The target was ferredoxin--NADP reductase from Oenococcus oeni.

Target sequence: MDNEIFDIAIIGAGPAGLFAQFYAGLRELKTALIEATPRIGGQITALYPEKTILDVAGFLGISGRDLVNELKLQTDLVDSKTFLNSEVTNLKKIASHFEIEINHHASFLAKSVIIASGNGSFSPRKIDVPGSSEAEQSGMLTYLLPGLSEVADKDFAVVGGGNTAVDYAVELIDHDCHVSLIHRRDNFRAMESSVTKLKNSRRTNFLTPMKITGLSPKKEKLEIELQSVPDGAVKRVSVDRLIGGFGFTASSRTINQWEEFPEQFNQGFLTNEAQMTSIAGIFAIGDASIYPGKSDLIATAFGEAPTAINQAVNYFDPDRGGPQHSTSLNKKEVFKHDRIKSRYNS

Starting minibinder sequence: SEKVTIRIEGDSPEALEKALYEIIERAMELGGEIYFEWEGNELTIEVEGLPKEALERIKELAEKIARETGVKVKIRIKEEK

This is the structural model for those sequences.
């Protein structure tokens, strides 16, 4: 990461940032996409991956998960770098470049910056016990519901005591799963009707009052070590998946105190028609941006991304020309993709 | 200690997200701890670690958001031993 100079650093890997990365690649720019979380997809897909989105042009309804998958296919066609688990902790102007500090330690340089991080960040509250990192890396521990089309008869564990855990359990039993619901208390902080539904289901096994003390991913199953809260007795269960239902923590955008921190209004960065912020060379798109007449839609962000990319080029390399002259599309590589090739060869 | 529990229900994910951000921002400015859970079209926010007067201001903000956006809001201020 040190000593690299990028044309554009894109902060946030939601739909807006992903499309900006793809478009910048079509312009043959060297880009860094920087995401604080372990995954691409942004807040809507992180919070609501199964929600059908109706107002994305070109799709007659698409889930948040499928939209992110389509955007990832686009970014895979271009030569770019993605940095996950990478929080931008400072942004500093150094001569004609911006120094972008990652995780309070590492840094690199970019000629321009696009802020695509949305209105703030939400992270699921995670379990931290022996084996939890390995379980998560294996995919057996998650914090969001999976796709529900092929989960029937699988054994799930859900851990937590609030609405998140109870509603996950309800969704899973409604899709013919078996659910062990784990909580350190016998009482849940959740809607009584939902708790009653779980208590009346033959598919629900209440493991309360118990806490998880360890996780061991095996070849096909996850082994969960439990400890009874009243007496400390140890129990082990084996499930296909464990889902953590602890809700989310939130961070305010005001906590990010960069040296180059553009002017904000209503939690968005003010931009002009070029998507440029109050700081020359720093642009904002998607829900991170605000301007008169702004609609906070994914469709709007998809229009903003090419504008910001082209105006960033005009900022750091005005002799390169605009998209109508100088779009150096790598059409050979794009046309080699199986879905594109079949369209044009049939 | 006291906490406020705010339940917000609406058909617009964008309206729910905006309400979430406004409440979180105000509660953090006042020094509160915020937990939230999102399920379907329902958002539950717990704010704690604030004096009763500040919790009432959070309640008033949530009611204002409900009037402005048309989302349905249920609010409880609950004392805990």
């Amino acid at each position: 990461m040190d000593n690299e100079i990028f044309d554009i650093a894109i902060i946030g890997a939601g739909p807006a940032g992903l499309f900006a990365q793809f478009y910048a690649g079509l312009r043959e720019l060297k880009t860094a996409l920087i995401e604080a979380t372990p995954r691409i997809g942004g807040q809507i897909t992180a919070l609501y991956p199964e929600k059908t989105i109706l107002d994305v042009a070109g799709f007659l309804g698409i889930s948040g998960r499928d939209l992110v998958n389509e955007l990832k296919l686009q970014t895979d066609l271009v030569d770019s770098k993605t940095f996950l688990n990478s929080e931008v902790t400072n942004l500093k102007k150094i001569a004609s470049h911006f120094e972008i500090e990652i995780n309070h330690h590492a840094s690199f340089l970019a000629k321009s910056v696009i802020i695509a991080s949305g209105n703030g960040s939400f992270s699921p509250r995670k379990i931290d016990v022996p084996g939890s990192s390995e379980a998560e890396q294996s995919g057996m521990l998650t914090y969001l519901l999976p796709g529900l089309s092929e989960v029937a008869d699988k054994d799930f564990a859900v851990v937590g005591g609030g609405n998140t855990a109870v509603d996950y359990a309800v969704e899973l039993i409604d899709h013919d799963c078996h659910v062990s619901l784990i909580h350190r208390r016998d009482n849940f902080r959740a809607m009584e009707s939902s708790v009653t539904k779980l208590k009346n289901s033959r598919r629900t096994n209440f493991l309360t009052p118990m806490k998880i003390t360890g996780l061991s991913p095996k070849k096909e199953k996850l082994e969960i070590e439990l400890q009874s809260v009243p007496d400390g007795a140890v129990k082990r269960v084996s499930v296909d998946r464990l889902i953590g239902g602890f809700g989310f923590t939130a961070s305010s955008r005001t906590i990010n105190q960069w040296e180059e921190f553009p002017e904000q209004f209503n939690q968005g960065f003010l931009t002009n028609e070029a998507q440029m912020t109050s700081i020359a060379g720093i642009f904002a798109i998607g829900d991170a941006s605000i301007y008169p007449g702004k609609s906070d839609l994914i469709a709007t962000a998809f229009g903003e991304a090419p504008t910001a990319i082209n105006q960033a080029v005009n900022y750091f390399d005005p002799d390169r020309g605009g998209p109508q002259h100088s779009t150096s599309l790598n059409k050979k590589e794009v046309f080699k993709h199986d879905r594109i090739k079949s369209r044009y060869n049939s | 200690s006291e906490k406020v529990t705010i339940r917000i229900e609406g058909d617009s994910p964008e309206a729910l997200e905006k309400a979430l951000y406004e409440i979180i921002e105000r509660a953090m400015e006042l020094g509160g701890e915020i937990y939230f859970e999102w399920e379907g079209n329902e958002l539950t926010i717990e704010v704690e670690g604030l004096p009763k007067e500040a919790l009432e201001r959070i309640k008033e903000l949530a009611e204002k958001i409900a009037r402005e956006t048309g989302v349905k809001v249920k609010i409880r201020i609950k004392e805990e031993k």

All structures and effects on binding were computed, not measured.

E25T+E37Y+E39R+E42F left the binder no more likely to bind, by the model. The mutant replaced glutamates in helix 1 (E25), strand 2 (E37 and E39) and strand 3 (E42), removing considerable negative charge. Neither it nor the starting design could be placed reliably on the target, so there were no contacts to compare. The starting design remained the baseline.

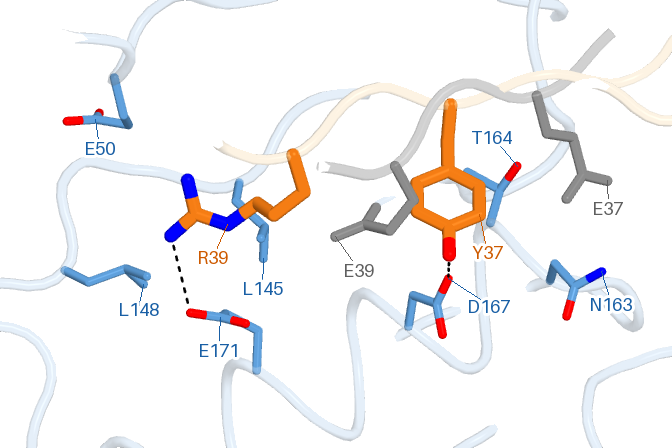
Binder substitutions E37Y+E39R with target residues including N163, T164 and D167, showing old side chains in gray, new ones in orange and the target's residues in blue. Here and below, any dashes link polar atoms that lie close in one sampled model; some don't hold up in repeat predictions, and the text doesn't count them.

I24L+M28L+I34V+F36I+T44W had equally poor prospects of binding, by the model. It exchanged hydrophobic side chains in helix 1 (24 and 28) and strand 2 (34 and 36) and added a large aromatic ring to strand 3 (44). Its position on the target was still uncertain. Although no gain was evident, all five substitutions were carried forward as the new baseline.

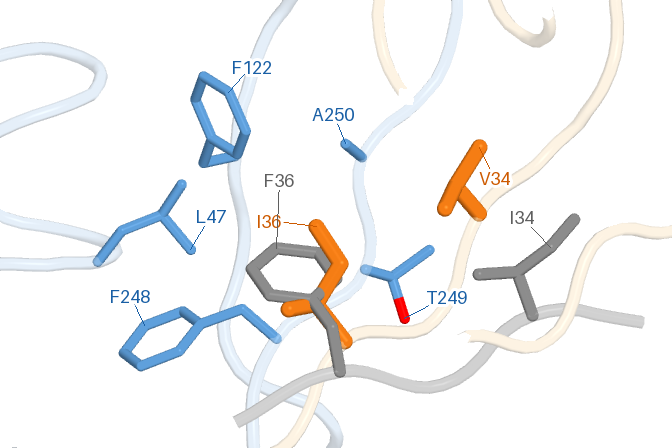
Binder substitutions I34V+F36I with target residues L47, F122, F248, T249 and A250.

With Y21W, the predicted likelihood of binding stayed just as low. Enlarging this aromatic side chain in helix 1 was not enough to define a binding mode, and the baseline was kept.

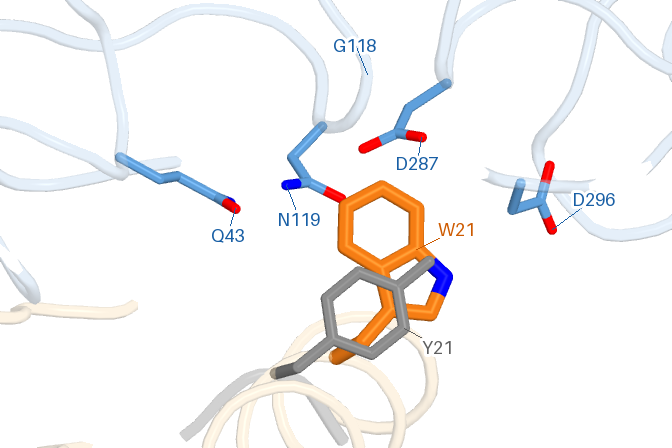
Binder substitution Y21W with target residues Q43, G118, N119, D287 and D296.

Y35F+W44T also made no difference to the poor prediction. The mutant removed a hydroxyl from strand 2 and restored the original threonine in strand 3. It found no dependable orientation on the target and was not retained.

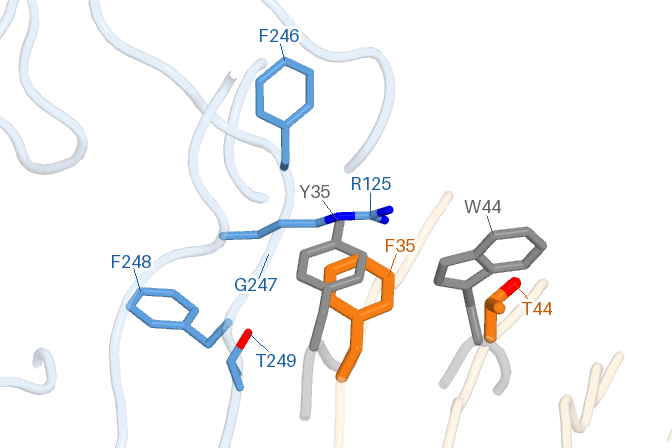
Binder substitutions Y35F+W44T with target residues R125 and F246 to T249.

Y21W+W38F was more likely to bind, by the model, and became the baseline. The binder now had a defined position, in which F38 of strand 2 lay against target N163 and the two residues were hydrogen-bonded through their backbones. Binder W21 only grazed target Q43. Because Y21W alone had not helped, the gain could be traced to W38F, at least in the presence of W21. The smaller ring may have let strand 2 approach closely enough for backbone pairing.

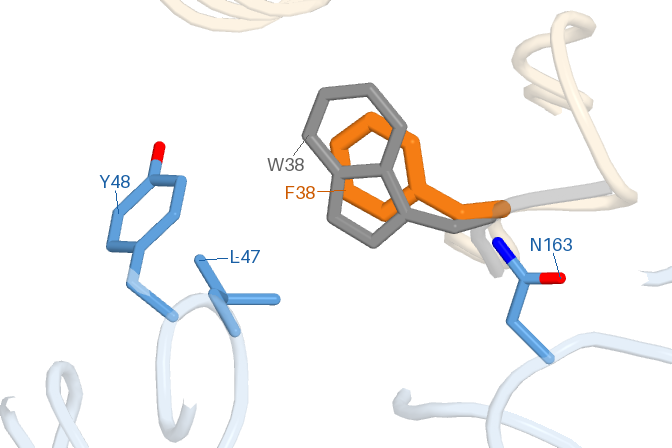
Binder substitution W38F with target residues L47, Y48 and N163.

With F38W+W44T, the modelled interface deteriorated sharply. The binder could no longer be placed with confidence, and the backbone pairing with target N163 was no longer supported. Binder W44 had made no consistent contact with the target, so the return of the bulkier ring at 38 was the likelier cause, although an indirect effect of W44T could not be excluded. The baseline kept F38 and W44.

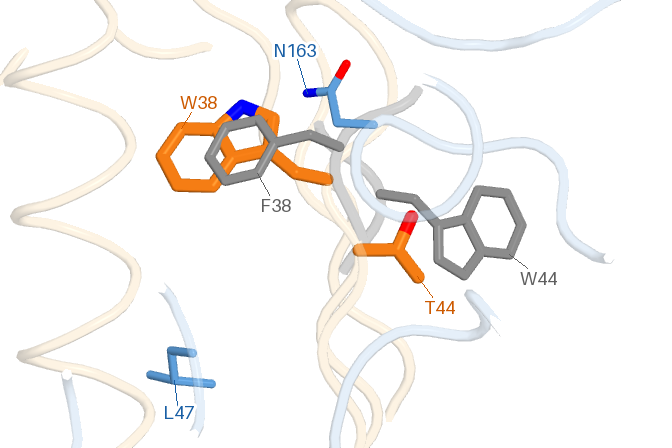
Binder substitutions F38W+W44T with target residues L47 and N163.

W21Y+E29Y+I36F improved the modelled interface slightly and was adopted. In strand 2, the I36 side chain had rested on target L47, whereas F36 also reached target F122 and F248 and kept the backbone hydrogen bond to F248. An aromatic ring probably covered this hydrophobic patch better than isoleucine did.

In helix 1, E29 had only brushed target Q267, but Y29 packed against it and hydrogen-bonded to it through the binder backbone. Position 21 stayed marginal, exchanging a faint contact with target Q43 for faint ones with L47 and Y48. Meanwhile, binder E37 lost its hydrogen bonds to target N163 and T164, which may have limited the gain. No single substitution could be credited.

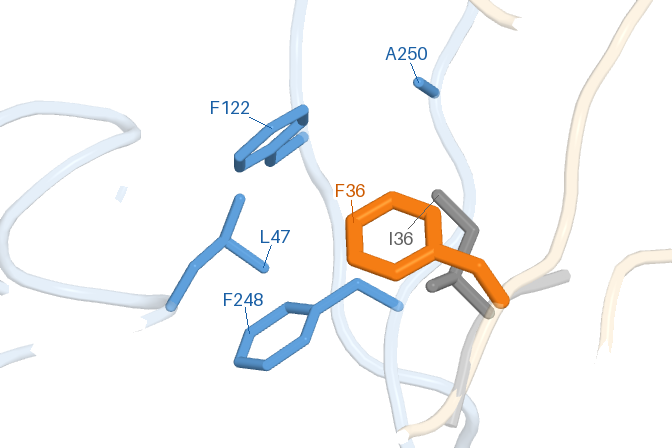
Binder substitution I36F with target residues L47, F122, F248 and A250.

Y21R+E25W+L50V was less likely to bind, by the model, and was discarded. In helix 1, W25 packed against target G118, N119 and Q267, where E25 had only skimmed N266, and R21 lightly touched target Q267. Binder Y29 moved from target Q267 to Q264, binder E33 moved from target T249 to R253, and binder Y35 picked up T249. A salt bridge between binder E46 and target R125 was lost. Loop position 50 made no persistent target contact as either leucine or valine, and the contacts did not reveal which substitution was responsible.

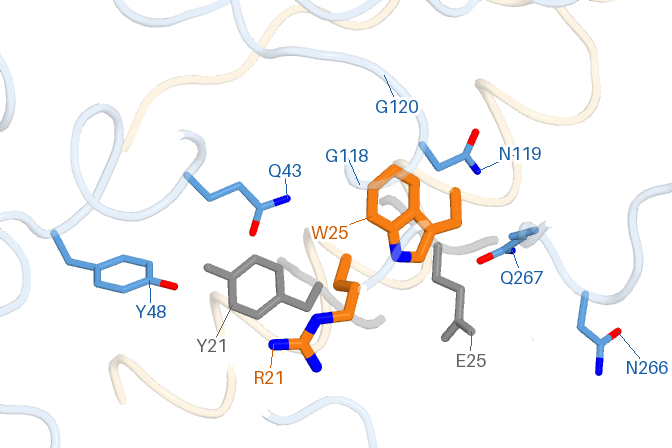
Binder substitutions Y21R+E25W with target residues including G118, N119, N266 and Q267.

After E17M+E39Q, the modelled interface was about as good as before. Binder M17 still lay against target Y48, and Q39 in strand 2 against target R189, but the neutral side chains gave up the salt bridges to target K51 and R189, respectively. Binder E33 shifted from target T249 to S251, while binder Y35 gained packing on T249 and moved its hydrogen bond from the backbone of target F246 to that of G247. Either the salt bridges contributed little or these adjustments compensated. The baseline retained both glutamates.

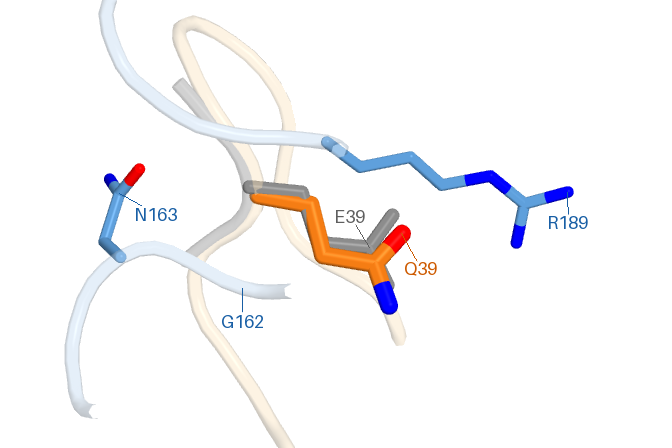
Binder substitution E39Q with target residues G162, N163 and R189.

Y21W+T69L was roughly as likely to bind as the baseline, by the model, and was not kept. W21 made fuller contact than Y21 had, lying against target A46, L47 and F122, but the binder shifted. Its F36 lost target L47 and F122, and its Y29 lost target Q267, while binder E17 formed a salt bridge with target R39 and binder E25 engaged target L47 and Y48. W21 therefore appeared to take over hydrophobic surface that F36 had already covered. Position 69, in helix 2, had no stable target contact before or after.

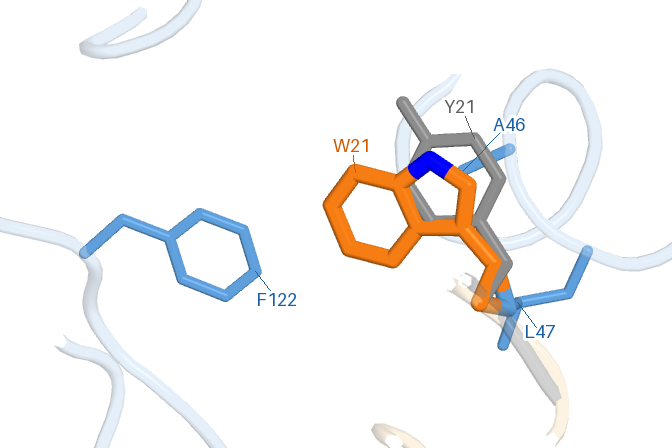
Binder substitution Y21W with target residues A46, L47 and F122, with the old binder superimposed on the new pose.

Y21R+E25W gave a slight improvement in the modelled interface and became the baseline. In place of the glancing contact of E25, W25 packed against target Q264, N266 and Q267 and hydrogen-bonded to the N266 backbone. An indole can suit such a polar loop because it offers both a broad face and a hydrogen-bond donor. R21 left the fringe of target L47 and Y48 for that of N119, Q267 and D296. Binder Y35 replaced E33 against target T249, and binder Y29 lost its packing on Q267.

This mutant differed from Y21R+E25W+L50V only in keeping L50. The earlier deterioration was thus attributable to L50V, which perhaps acted through the binder's internal packing.

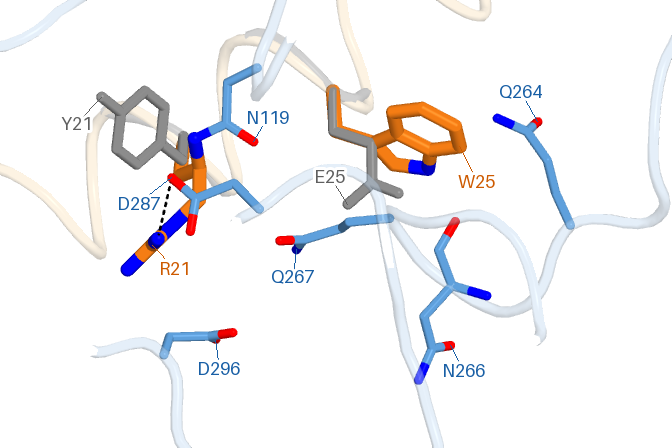
Binder substitutions Y21R+E25W with target residues including Q264, N266, Q267 and D296, with the old binder superimposed on the new pose.

R21Q+E39D made binding far less likely, by the model, and was rejected. No reliable placement remained. The shorter aspartate may have been unable to reproduce the packing and salt bridge of E39 with target R189, and glutamine at 21 removed a positive charge near target D296. Since Q39 had been tolerated earlier, length might matter more than charge at 39, but the effects of the two substitutions were not separated.

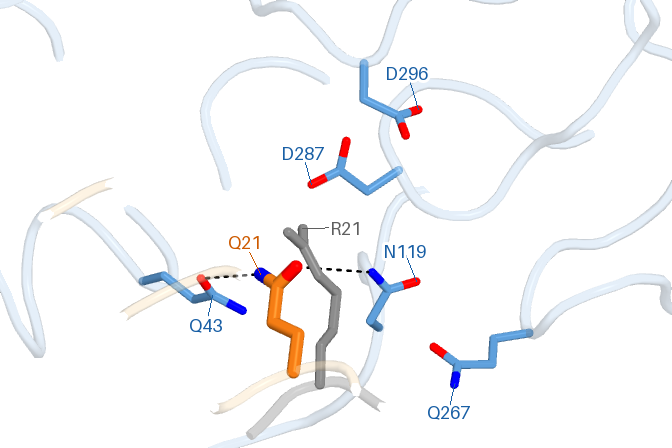
Binder substitution R21Q with target residues Q43, N119, Q267, D287 and D296.

The modelled interface deteriorated with R21W alone. Whereas R21 had made only light contacts, W21 packed against target A36, T37, P38, N85 and F122 and hydrogen-bonded to N85. The binder moved, bringing its W25 onto target T37 and P38, while its E17 and Y35 lost their packing on target Y48 and T249, respectively. As in Y21W+T69L, extensive contact by W21 came with a shifted binder and no net benefit, suggesting that it competed with contacts elsewhere. R21 stayed in the baseline.

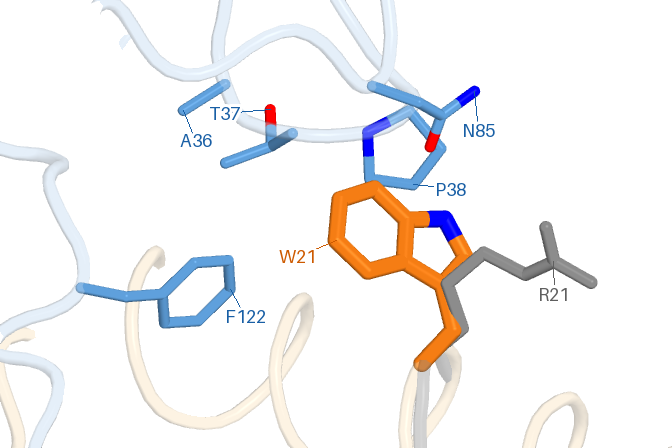
Binder substitution R21W with target residues A36, T37, P38, N85 and F122, with the old binder superimposed on the new pose.

L24W+W25R+T69L lowered the predicted likelihood of binding and was set aside. L24 had rested on target F122, and W24 extended to Q43, L47 and N119, with a hydrogen bond to the N119 backbone. R25 gave up target Q264 and N266, packed against Q267 and D287, and hydrogen-bonded to N119 and the D287 backbone. L69 again made no lasting contact. Helix 1 gained further packing through R26, L28 and Y29, but strand 2 lost ground: Y35 left target F246, F36 left target F122, and E39 lost its salt bridge to target R189. The helix may have gained at the strand's expense, though no one substitution could be blamed.

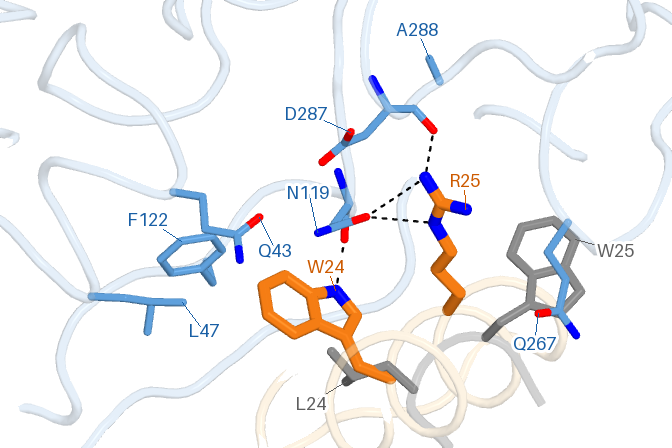
Binder substitutions L24W+W25R with target residues including L47, N119, F122, Q267 and D287.

With W25R+F36W, the modelled interface improved greatly, and the mutant became the baseline. W36 preserved the contacts of F36 with target L47, F122 and F248, including the backbone hydrogen bond, and extended to T249 and A250. R25 traded the close packing of W25 for light contacts with target N119, N266, Q267, D287 and D296, and binder E17 lost its packing on target Y48. Fuller coverage of the hydrophobic patch by W36 was a plausible explanation. However, a positive charge near the target's aspartates could also have helped, and neither substitution was tested alone.

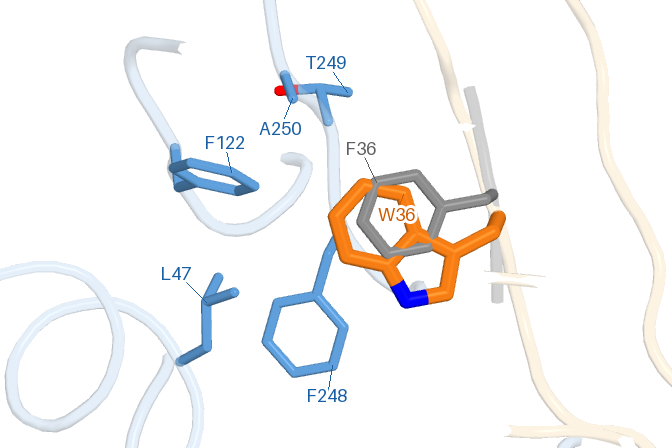
Binder substitution F36W with target residues L47, F122, F248, T249 and A250.

This mutant was the best design overall and differed from the start by Y21R+I24L+E25R+M28L+E29Y+I34V+F36W+W38F+T44W. It was far more likely to bind than the starting design, by the model, although its interface was predicted with only moderate confidence.

Final sequence: SEKVTIRIEGDSPEALEKALREILRRALYLGGEVYWEFEGNELWIEVEGLPKEALERIKELAEKIARETGVKVKIRIKEEK

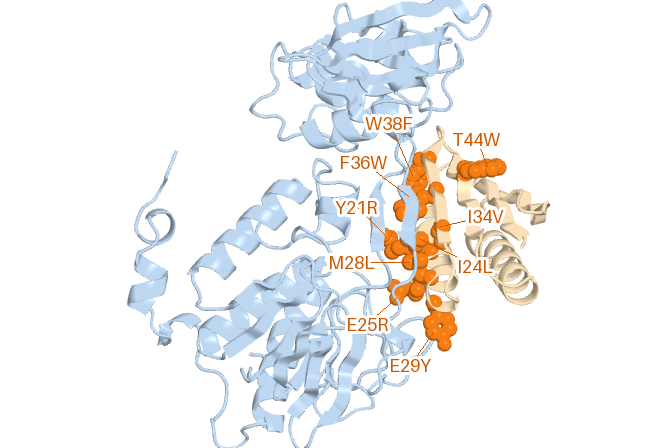
The whole final complex, with the target in pale blue, the binder in pale orange and the side chains that differ from the start as orange spheres.

Overall, the predictions favored a binder that laid strand 2 along the target, with backbone hydrogen bonds from binder V34, W36 and F38 to target A250, F248 and N163, respectively, continued by loop residue G40 to target N163 and R189. The clearest side-chain preference was for phenylalanine over tryptophan at 38. At 36, larger aromatic rings over target L47, F122 and F248 accompanied improvements, though always alongside other substitutions. Polar groups completed the strand's contacts: binder Y35 hydrogen-bonded to the target F246 backbone, E37 to target T164, and E39 formed a salt bridge with target R189.

In helix 1, the favored design set L28 against target N119, A250 and S251, Y29 against target Q267, and E17 in a salt bridge with target K51, with arginines at the more peripheral positions 21 and 25. The charges at 17 and 39 appeared dispensable. The predictions argued against valine at 50, against replacing R21 with tryptophan and, less certainly, against tryptophan at 24. They strongly disfavored the combination of Q21 and D39. Extra contacts from helix 1 brought no predicted benefit when position 36 lost its hold on the hydrophobic patch.